Substitutions in a nanobody designed against KorC

The target was the bacterial protein KorC: MSENNTEVIRGLIEAGTFNGYTLVNGEDWQKPTPQEIELVRALIPMTDIQLANRLDVDERTIRKWKSGQTRMVYTTWCCLCWLAGLGMPLDKIISG

The starting nanobody, numbered sequentially along its chain, was: QVQLVETGGGLVQPGGSLRLSCTASGFTFDDSFMTWYRQAPGKQRELVAVIFNPSIPFNYTDSVRGRFTISRDNTKNMVYLQMNSLKPEDTAVYYCNVPKYDSWGQGTQVTVSS

A model of the two together, with the target as the first chain:
Amino acid sequence: MSENNTEVIRGLIEAGTFNGYTLVNGEDWQKPTPQEIELVRALIPMTDIQLANRLDVDERTIRKWKSGQTRMVYTTWCCLCWLAGLGMPLDKIISG
Amino acid sequence: QVQLVETGGGLVQPGGSLRLSCTASGFTFDDSFMTWYRQAPGKQRELVAVIFNPSIPFNYTDSVRGRFTISRDNTKNMVYLQMNSLKPEDTAVYYCNVPKYDSWGQGTQVTVSS
């Protein structure tokens, strides 16, 4: 968990520019926009090659998420959030 | 090695202005969030402003809304905080930060006093 990255994302949520329902369990999950994917990507301290290797995807797939050409799968999203130090959305249950 | 150096702090009267600068090196600047934090004596550090690209600057506290503006120059690897209409409660050490590397500058003191 990165306290710094978490504080940045929390601030973006409060500002209305990042949807907090992207960071929750799959039962309540709302898909991130290409912009939200780019914001989380920007918090991961890896090159595109390193990230592609870590996720076992083609480097071009990373660019296609930004453009919206490739749909974001929930499990891949969870991995991105984990690598960004935001915690695992799979473990986040919305509290009432 | 990530390095951040803040400059531009100083003593200013209420109602005055200061422009803080942060010079960044040792990482790919263009694809990184840059932030400004401040810490007043005896208080916890608080997030003041965030910028990812020149089109999306954000101010996070109502007390600075409309008075402080974050900006960046990707050709110079610099991030700025323009502080206008300064008040005594803005007195703090201001820190430049790169969240993804958890990297901080040494801070620059801003003192607003008569």

Every structure and every effect on binding described here came from computation, not from experiment.

Round 1. Against the starting design, F52W was predicted to bind far more weakly. In the nanobody's CDR2, F52 had rested against E38, L39 and A42 on a target helix. With tryptophan there, the complex could no longer be modelled reliably. The larger ring may have been too much for that space, and we kept phenylalanine.

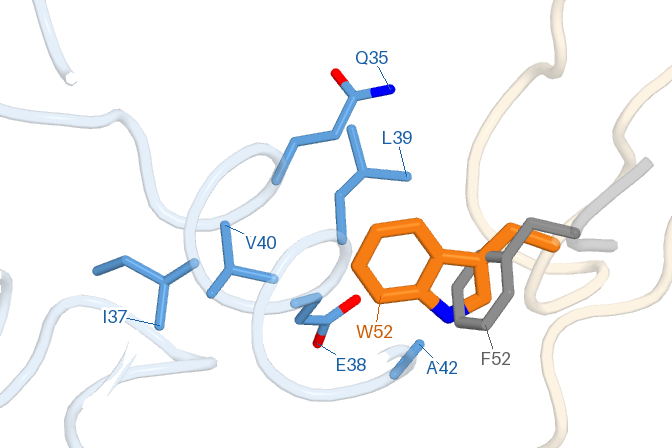
F52W beside target Q35, I37, E38, L39, V40 and A42, with the old side chain in gray, the new one in orange and the target's residues in blue. Only one of the repeated predictions is pictured each time, with dashes for its possible hydrogen bonds; the text goes by what most predictions agree on, which may be fewer bonds.

Round 2. Our model suggested that I56Q enhanced recognition of the target. I56, in CDR2, had only grazed target Q35, and glutamine made no lasting contact, so the contacts did not explain the gain. A polar side chain may simply have suited this peripheral position better. The variant became the working design.

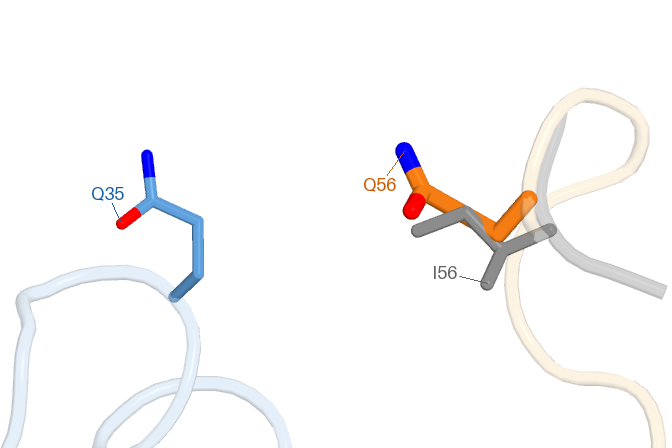
I56Q near target Q35.

Round 3. N59H+P99V seemed, in the prediction, to hurt binding badly. N59 in CDR2 had no regular partner, whereas P99 in CDR3 lay against N4 and V8 of the target's N-terminal helix. The variant gave no trustworthy complex. Proline restrains the backbone, so its loss may have unsettled CDR3, but we could not separate the two substitutions. Both were dropped.

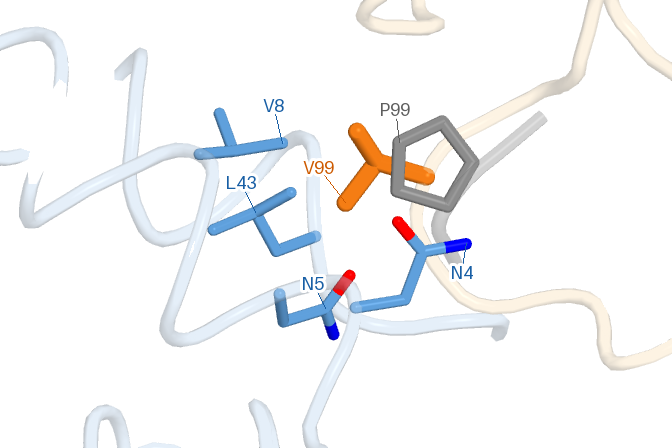
P99V, laid onto the earlier design's pose, with target N4, N5, V8 and L43.

Round 4. With D31Y+F33L, binding was expected to fall well below that of the working design. Both positions are in CDR1. D31 had just brushed target A42, while F33 had bridged two target helices, touching V8 and L12 on one and L39, A42 and L43 on the other. No dependable binding mode emerged. Either the reshaped hydrophobic contact or the added tyrosine bulk could have been responsible, and neither was kept.

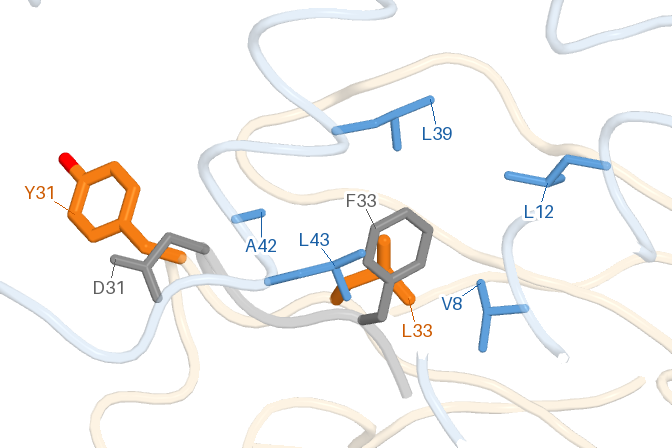
D31Y+F33L with target V8, L12, L39, A42 and L43.

Round 5. Compared with the working design, N97L+P99Y was predicted to be much weaker. In CDR3, N97 had hydrogen-bonded to target N4, and P99 had sat against N4 and V8. The variant could not be placed on KorC with confidence. Leucine's side chain cannot make that hydrogen bond, and tyrosine is far larger than proline, so either might have disrupted the fit. We discarded the pair.

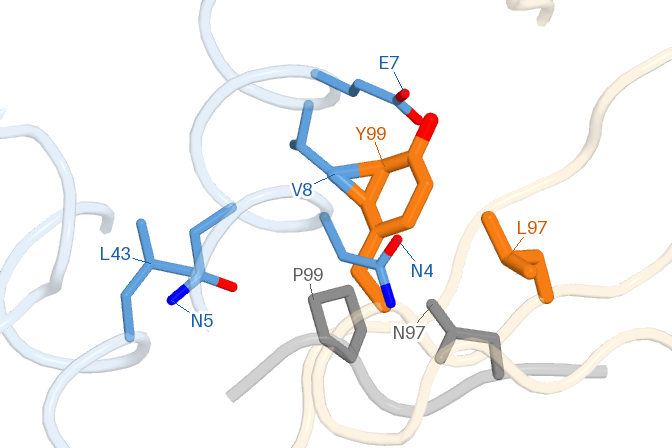
N97L+P99Y with target N4, N5, E7, V8 and L43.

Round 6. The model suggested that F33Y+N97Q severely hindered recognition. These look like mild substitutions, yet the position of the nanobody again became uncertain. Tyrosine may have brought a hydroxyl into the nonpolar patch that F33 covered, or glutamine may have been too long to reproduce N97's hydrogen bond to target N4. The working design stayed as it was.

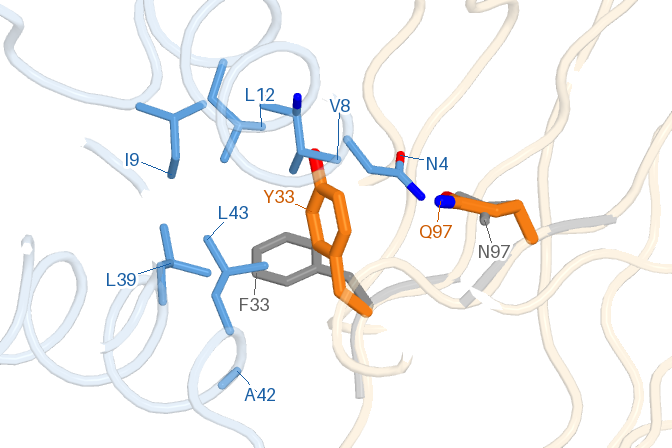
F33Y+N97Q, laid onto the earlier design's pose, with target N4, V8, I9, L12, L39, A42 and L43.

Round 7. F52L appeared to hurt predicted binding. Phenylalanine had reached target E38, L39 and A42, but leucine held on only to A42. With the rest of the nanobody unchanged, the smaller side chain apparently covered too little of the helix. We stayed with F52.

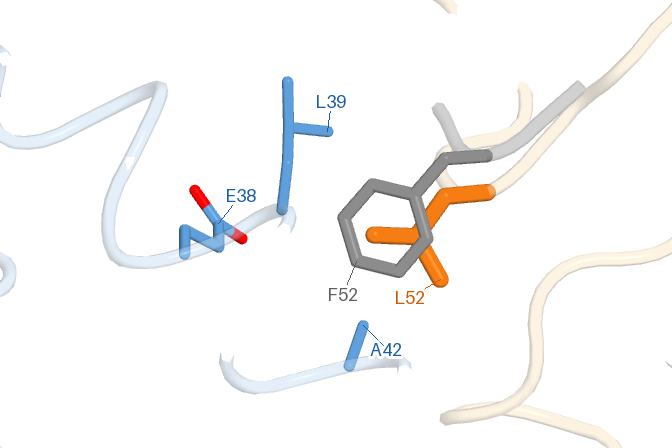
F52L with target E38, L39 and A42.

Round 8. Once K100Y was introduced, binding was expected to decrease sharply. K100, in CDR3, had made a backbone hydrogen bond to target N5 and leaned on L43. The tyrosine variant yielded no reliable complex to inspect. A rigid ring may have fitted poorly where a flexible chain had lain, and lysine remained.

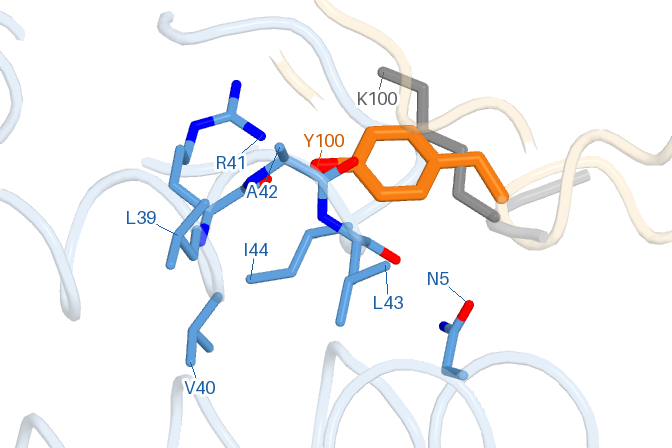
K100Y, laid onto the earlier design's pose, with target N5, L39, V40, R41, A42, L43 and I44.

Round 9. Next to the working design, V98I+K100L came out far weaker in the prediction. In CDR3, position 98 lost its faint contact with target N4. L100 touched target L43, I44 and P45, but the backbone hydrogen bond to N5 was gone, and the nanobody's Y101 no longer met P45. The nanobody's D31 also came close to the similarly charged target E38. The added hydrophobic contact apparently did not make up for these changes, and both substitutions were set aside.

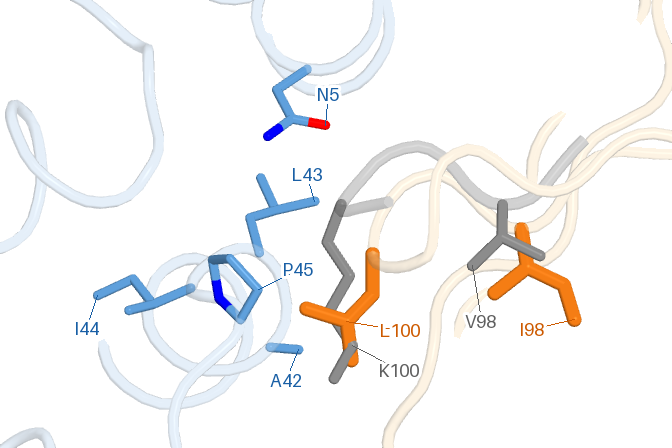
V98I+K100L with target N5, A42, L43, I44 and P45.

Round 10. Our model indicated that F33I+F52L enhanced recognition. I33 kept target L39, A42 and L43 but gave up V8 and L12, which the nanobody's V50 now contacted. L52 reached E38, L39 and A42, as phenylalanine had, and the nanobody's F58 gained target Q35. Since F52L alone had been unfavorable, F33I made the difference in the presence of leucine, though it was never tried by itself. The smaller residue at 33 may have let its neighbors settle closer to the helices. The pair entered the working design.

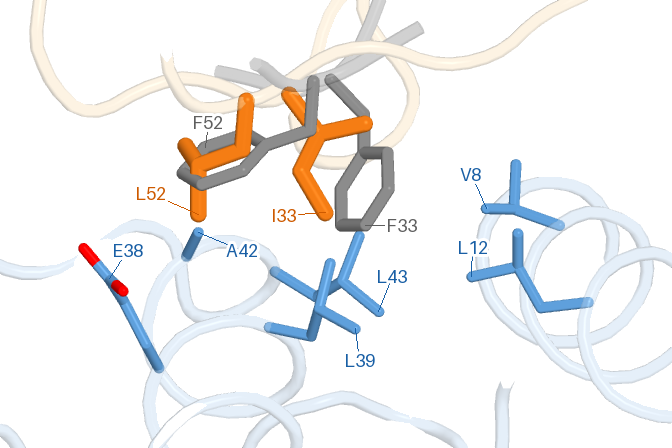
F33I+F52L with target V8, L12, E38, L39, A42 and L43.

Round 11. D102L seemed to do great harm to predicted binding. D102, in CDR3, had made only glancing contact with target N4, yet with leucine no convincing complex formed. So light a contact did not account for the loss. The aspartate may have supported the loop or suited its polar surroundings, and we retained it.

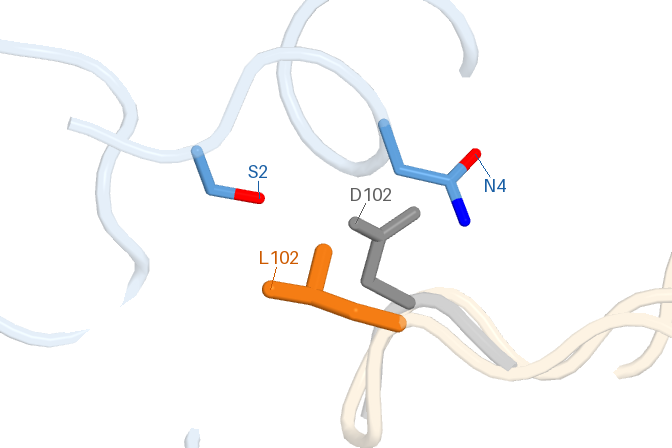
D102L, laid onto the earlier design's pose, with target S2 and N4.

Round 12. With L52G, binding was expected to drop far below the working design's level. Glycine lost leucine's contacts with target E38, L39 and A42. The nanobody's Q56 now touched E38 but gave up a hydrogen bond to Q35 that it made in the working design. Target L12 lost the nanobody's V50 and N59 and gained Y60. Removing the side chain probably left a gap that this rearrangement could not fill, so leucine stayed.

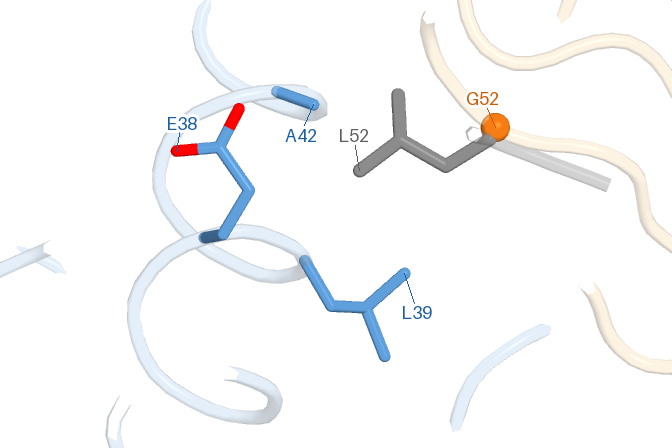
L52G with target E38, L39 and A42.

Round 13. Against the working design, K100R was predicted to be much weaker. Arginine hydrogen-bonded to the backbone of target A42 and I44, and lay against both of them and P45. However, it came close to the positive charge of target R41, and lysine's contacts with N5 and L43 disappeared, as did the contact between the nanobody's Y101 and P45. Repulsion and a displaced loop may have outweighed the new bonds. We kept lysine.

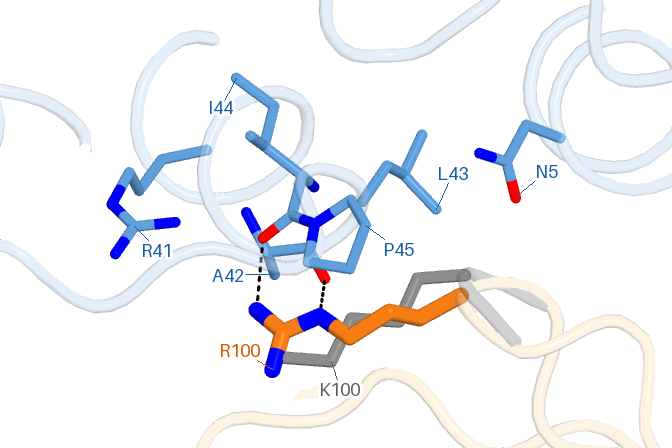
K100R with target N5, R41, A42, L43, I44 and P45.

Round 14. The model suggested that N97S+D102T greatly hindered recognition. Serine lost the hydrogen bond to target N4, while threonine skimmed N4 much as aspartate had. The nanobody's framework residue Y37 also lost its bond to N4. Further away, L52 left target A42 and Q56 lost its bond to Q35, although F58 gained L12. A loosened hold on N4 was a plausible cause, but neither substitution could be singled out, and both were rejected.

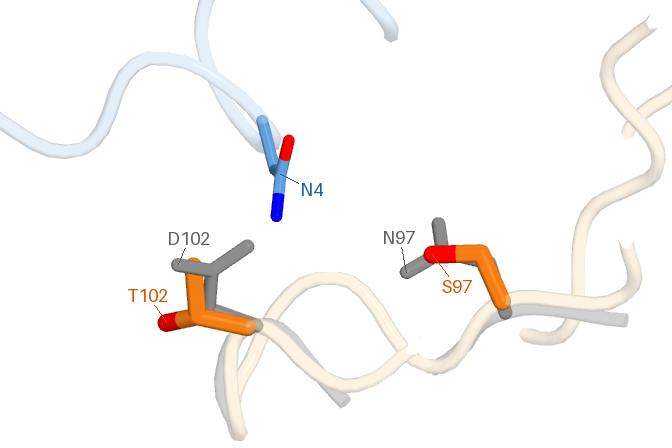
N97S+D102T near target N4.

Round 15. K100Y, now in the design carrying I33 and L52, again seemed very damaging to predicted binding. This time a complex could be modelled, with tyrosine against target I44 and P45 and no longer engaging N5 or L43. The nanobody also lost Y37's hydrogen bond to target E7, V50's contact with V8 and F58's contact with L39. Like leucine and arginine, tyrosine reached toward the target's loop and gave up N5, which suggested that lysine helped position the CDR3 backbone. It was not adopted.

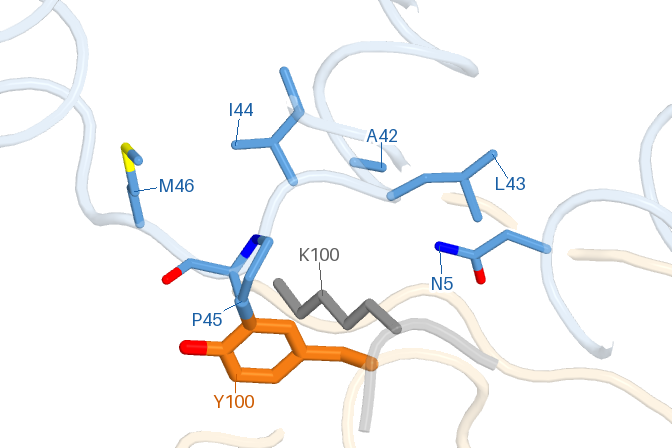
K100Y with target N5, A42, L43, I44, P45 and M46.

Round 16. Once N97G was introduced, binding was expected to decrease. Both position 97 and the nanobody's Y37 lost their hydrogen bonds to target N4, although the nanobody's R45 formed one instead. F58 shifted from target Q35 to L12 and T17, and V50 lost L12. This single substitution supported a role for asparagine in holding N4, with R45 perhaps compensating in part. N97 was retained.

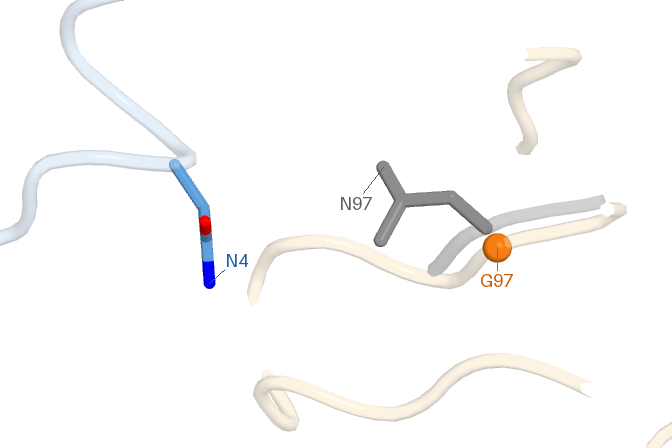
N97G near target N4.

Round 17. Compared with the working design, D102N was predicted to be weaker. Asparagine made fuller contact with target N4, but the nanobody's L52 lost target A42, and Q56 lost its hydrogen bond to Q35. Asparagine has nearly the shape of aspartate, so the negative charge may have mattered, which would also fit the leucine and threonine variants. We kept D102.

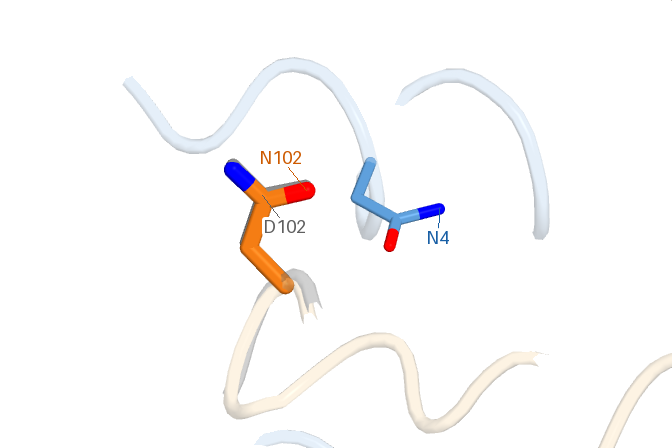
D102N near target N4.

Round 18. Our model suggested that T28D enhanced recognition. Neither threonine nor aspartate at this CDR1 position made lasting contact with KorC. Elsewhere, the nanobody's Y60 gained a contact with target G11 and a hydrogen bond to E14, while N59 left L12. Any benefit was presumably indirect, and the contacts did not reveal how it arose. The substitution joined the working design.

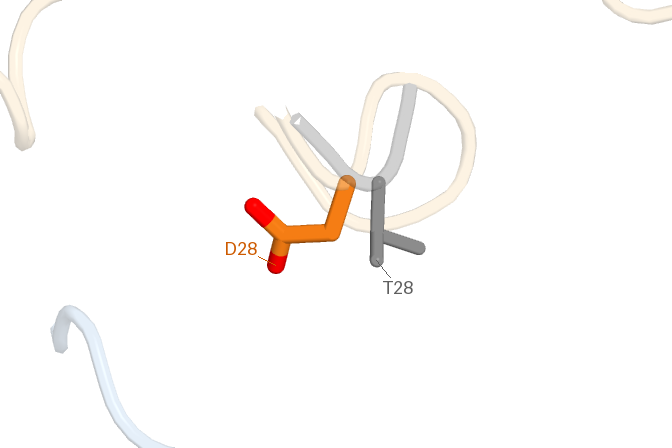
T28D, with no target residue close enough to be drawn.

The best design overall carried T28D+F33I+F52L+I56Q. It was predicted to bind far better than the starting nanobody, and its interface was modelled with confidence.

Its sequence was: QVQLVETGGGLVQPGGSLRLSCTASGFDFDDSIMTWYRQAPGKQRELVAVILNPSQPFNYTDSVRGRFTISRDNTKNMVYLQMNSLKPEDTAVYYCNVPKYDSWGQGTQVTVSS

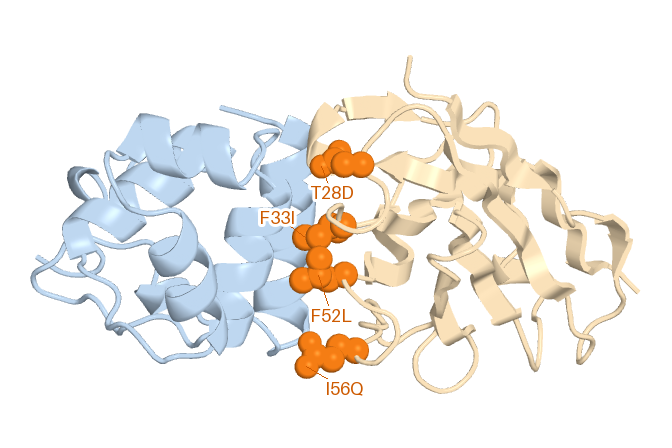
The whole final complex, with KorC in pale blue, the nanobody in pale orange and the side chains that differ from the start as orange spheres.

So what did KorC want from a binder? The predictions favored well-fitted hydrophobic side chains across two of its helices. The nanobody's I33 and L52 covered target L39 and A42, extending to L43 and E38 respectively, while V50 covered V8 and L12, and F58 met L12, T17 and Q35. Leucine at 52 was favored only alongside isoleucine at 33, and both tryptophan and glycine at 52 fared very poorly.

Along the target's N-terminal helix, the predictions favored hydrogen-bonding partners: the nanobody's Y37 for target N4 and E7, N97 for N4, the K100 backbone for N5, and Y60 for E14. CDR3 was best left as it began, with P99 against target N4 and V8, lysine at 100, Y101 against target P45, and aspartate at 102. Away from the main contacts, polar Q56 and acidic D28 were favored, for reasons that remained unclear.

The changes to avoid, by these predictions, were those that cost the hydrogen bonds to target N4 and N5, removed the charge at nanobody position 102, or brought like charges near target E38 or R41. Extra contacts from one side chain did not improve predicted binding when its neighbors lost theirs.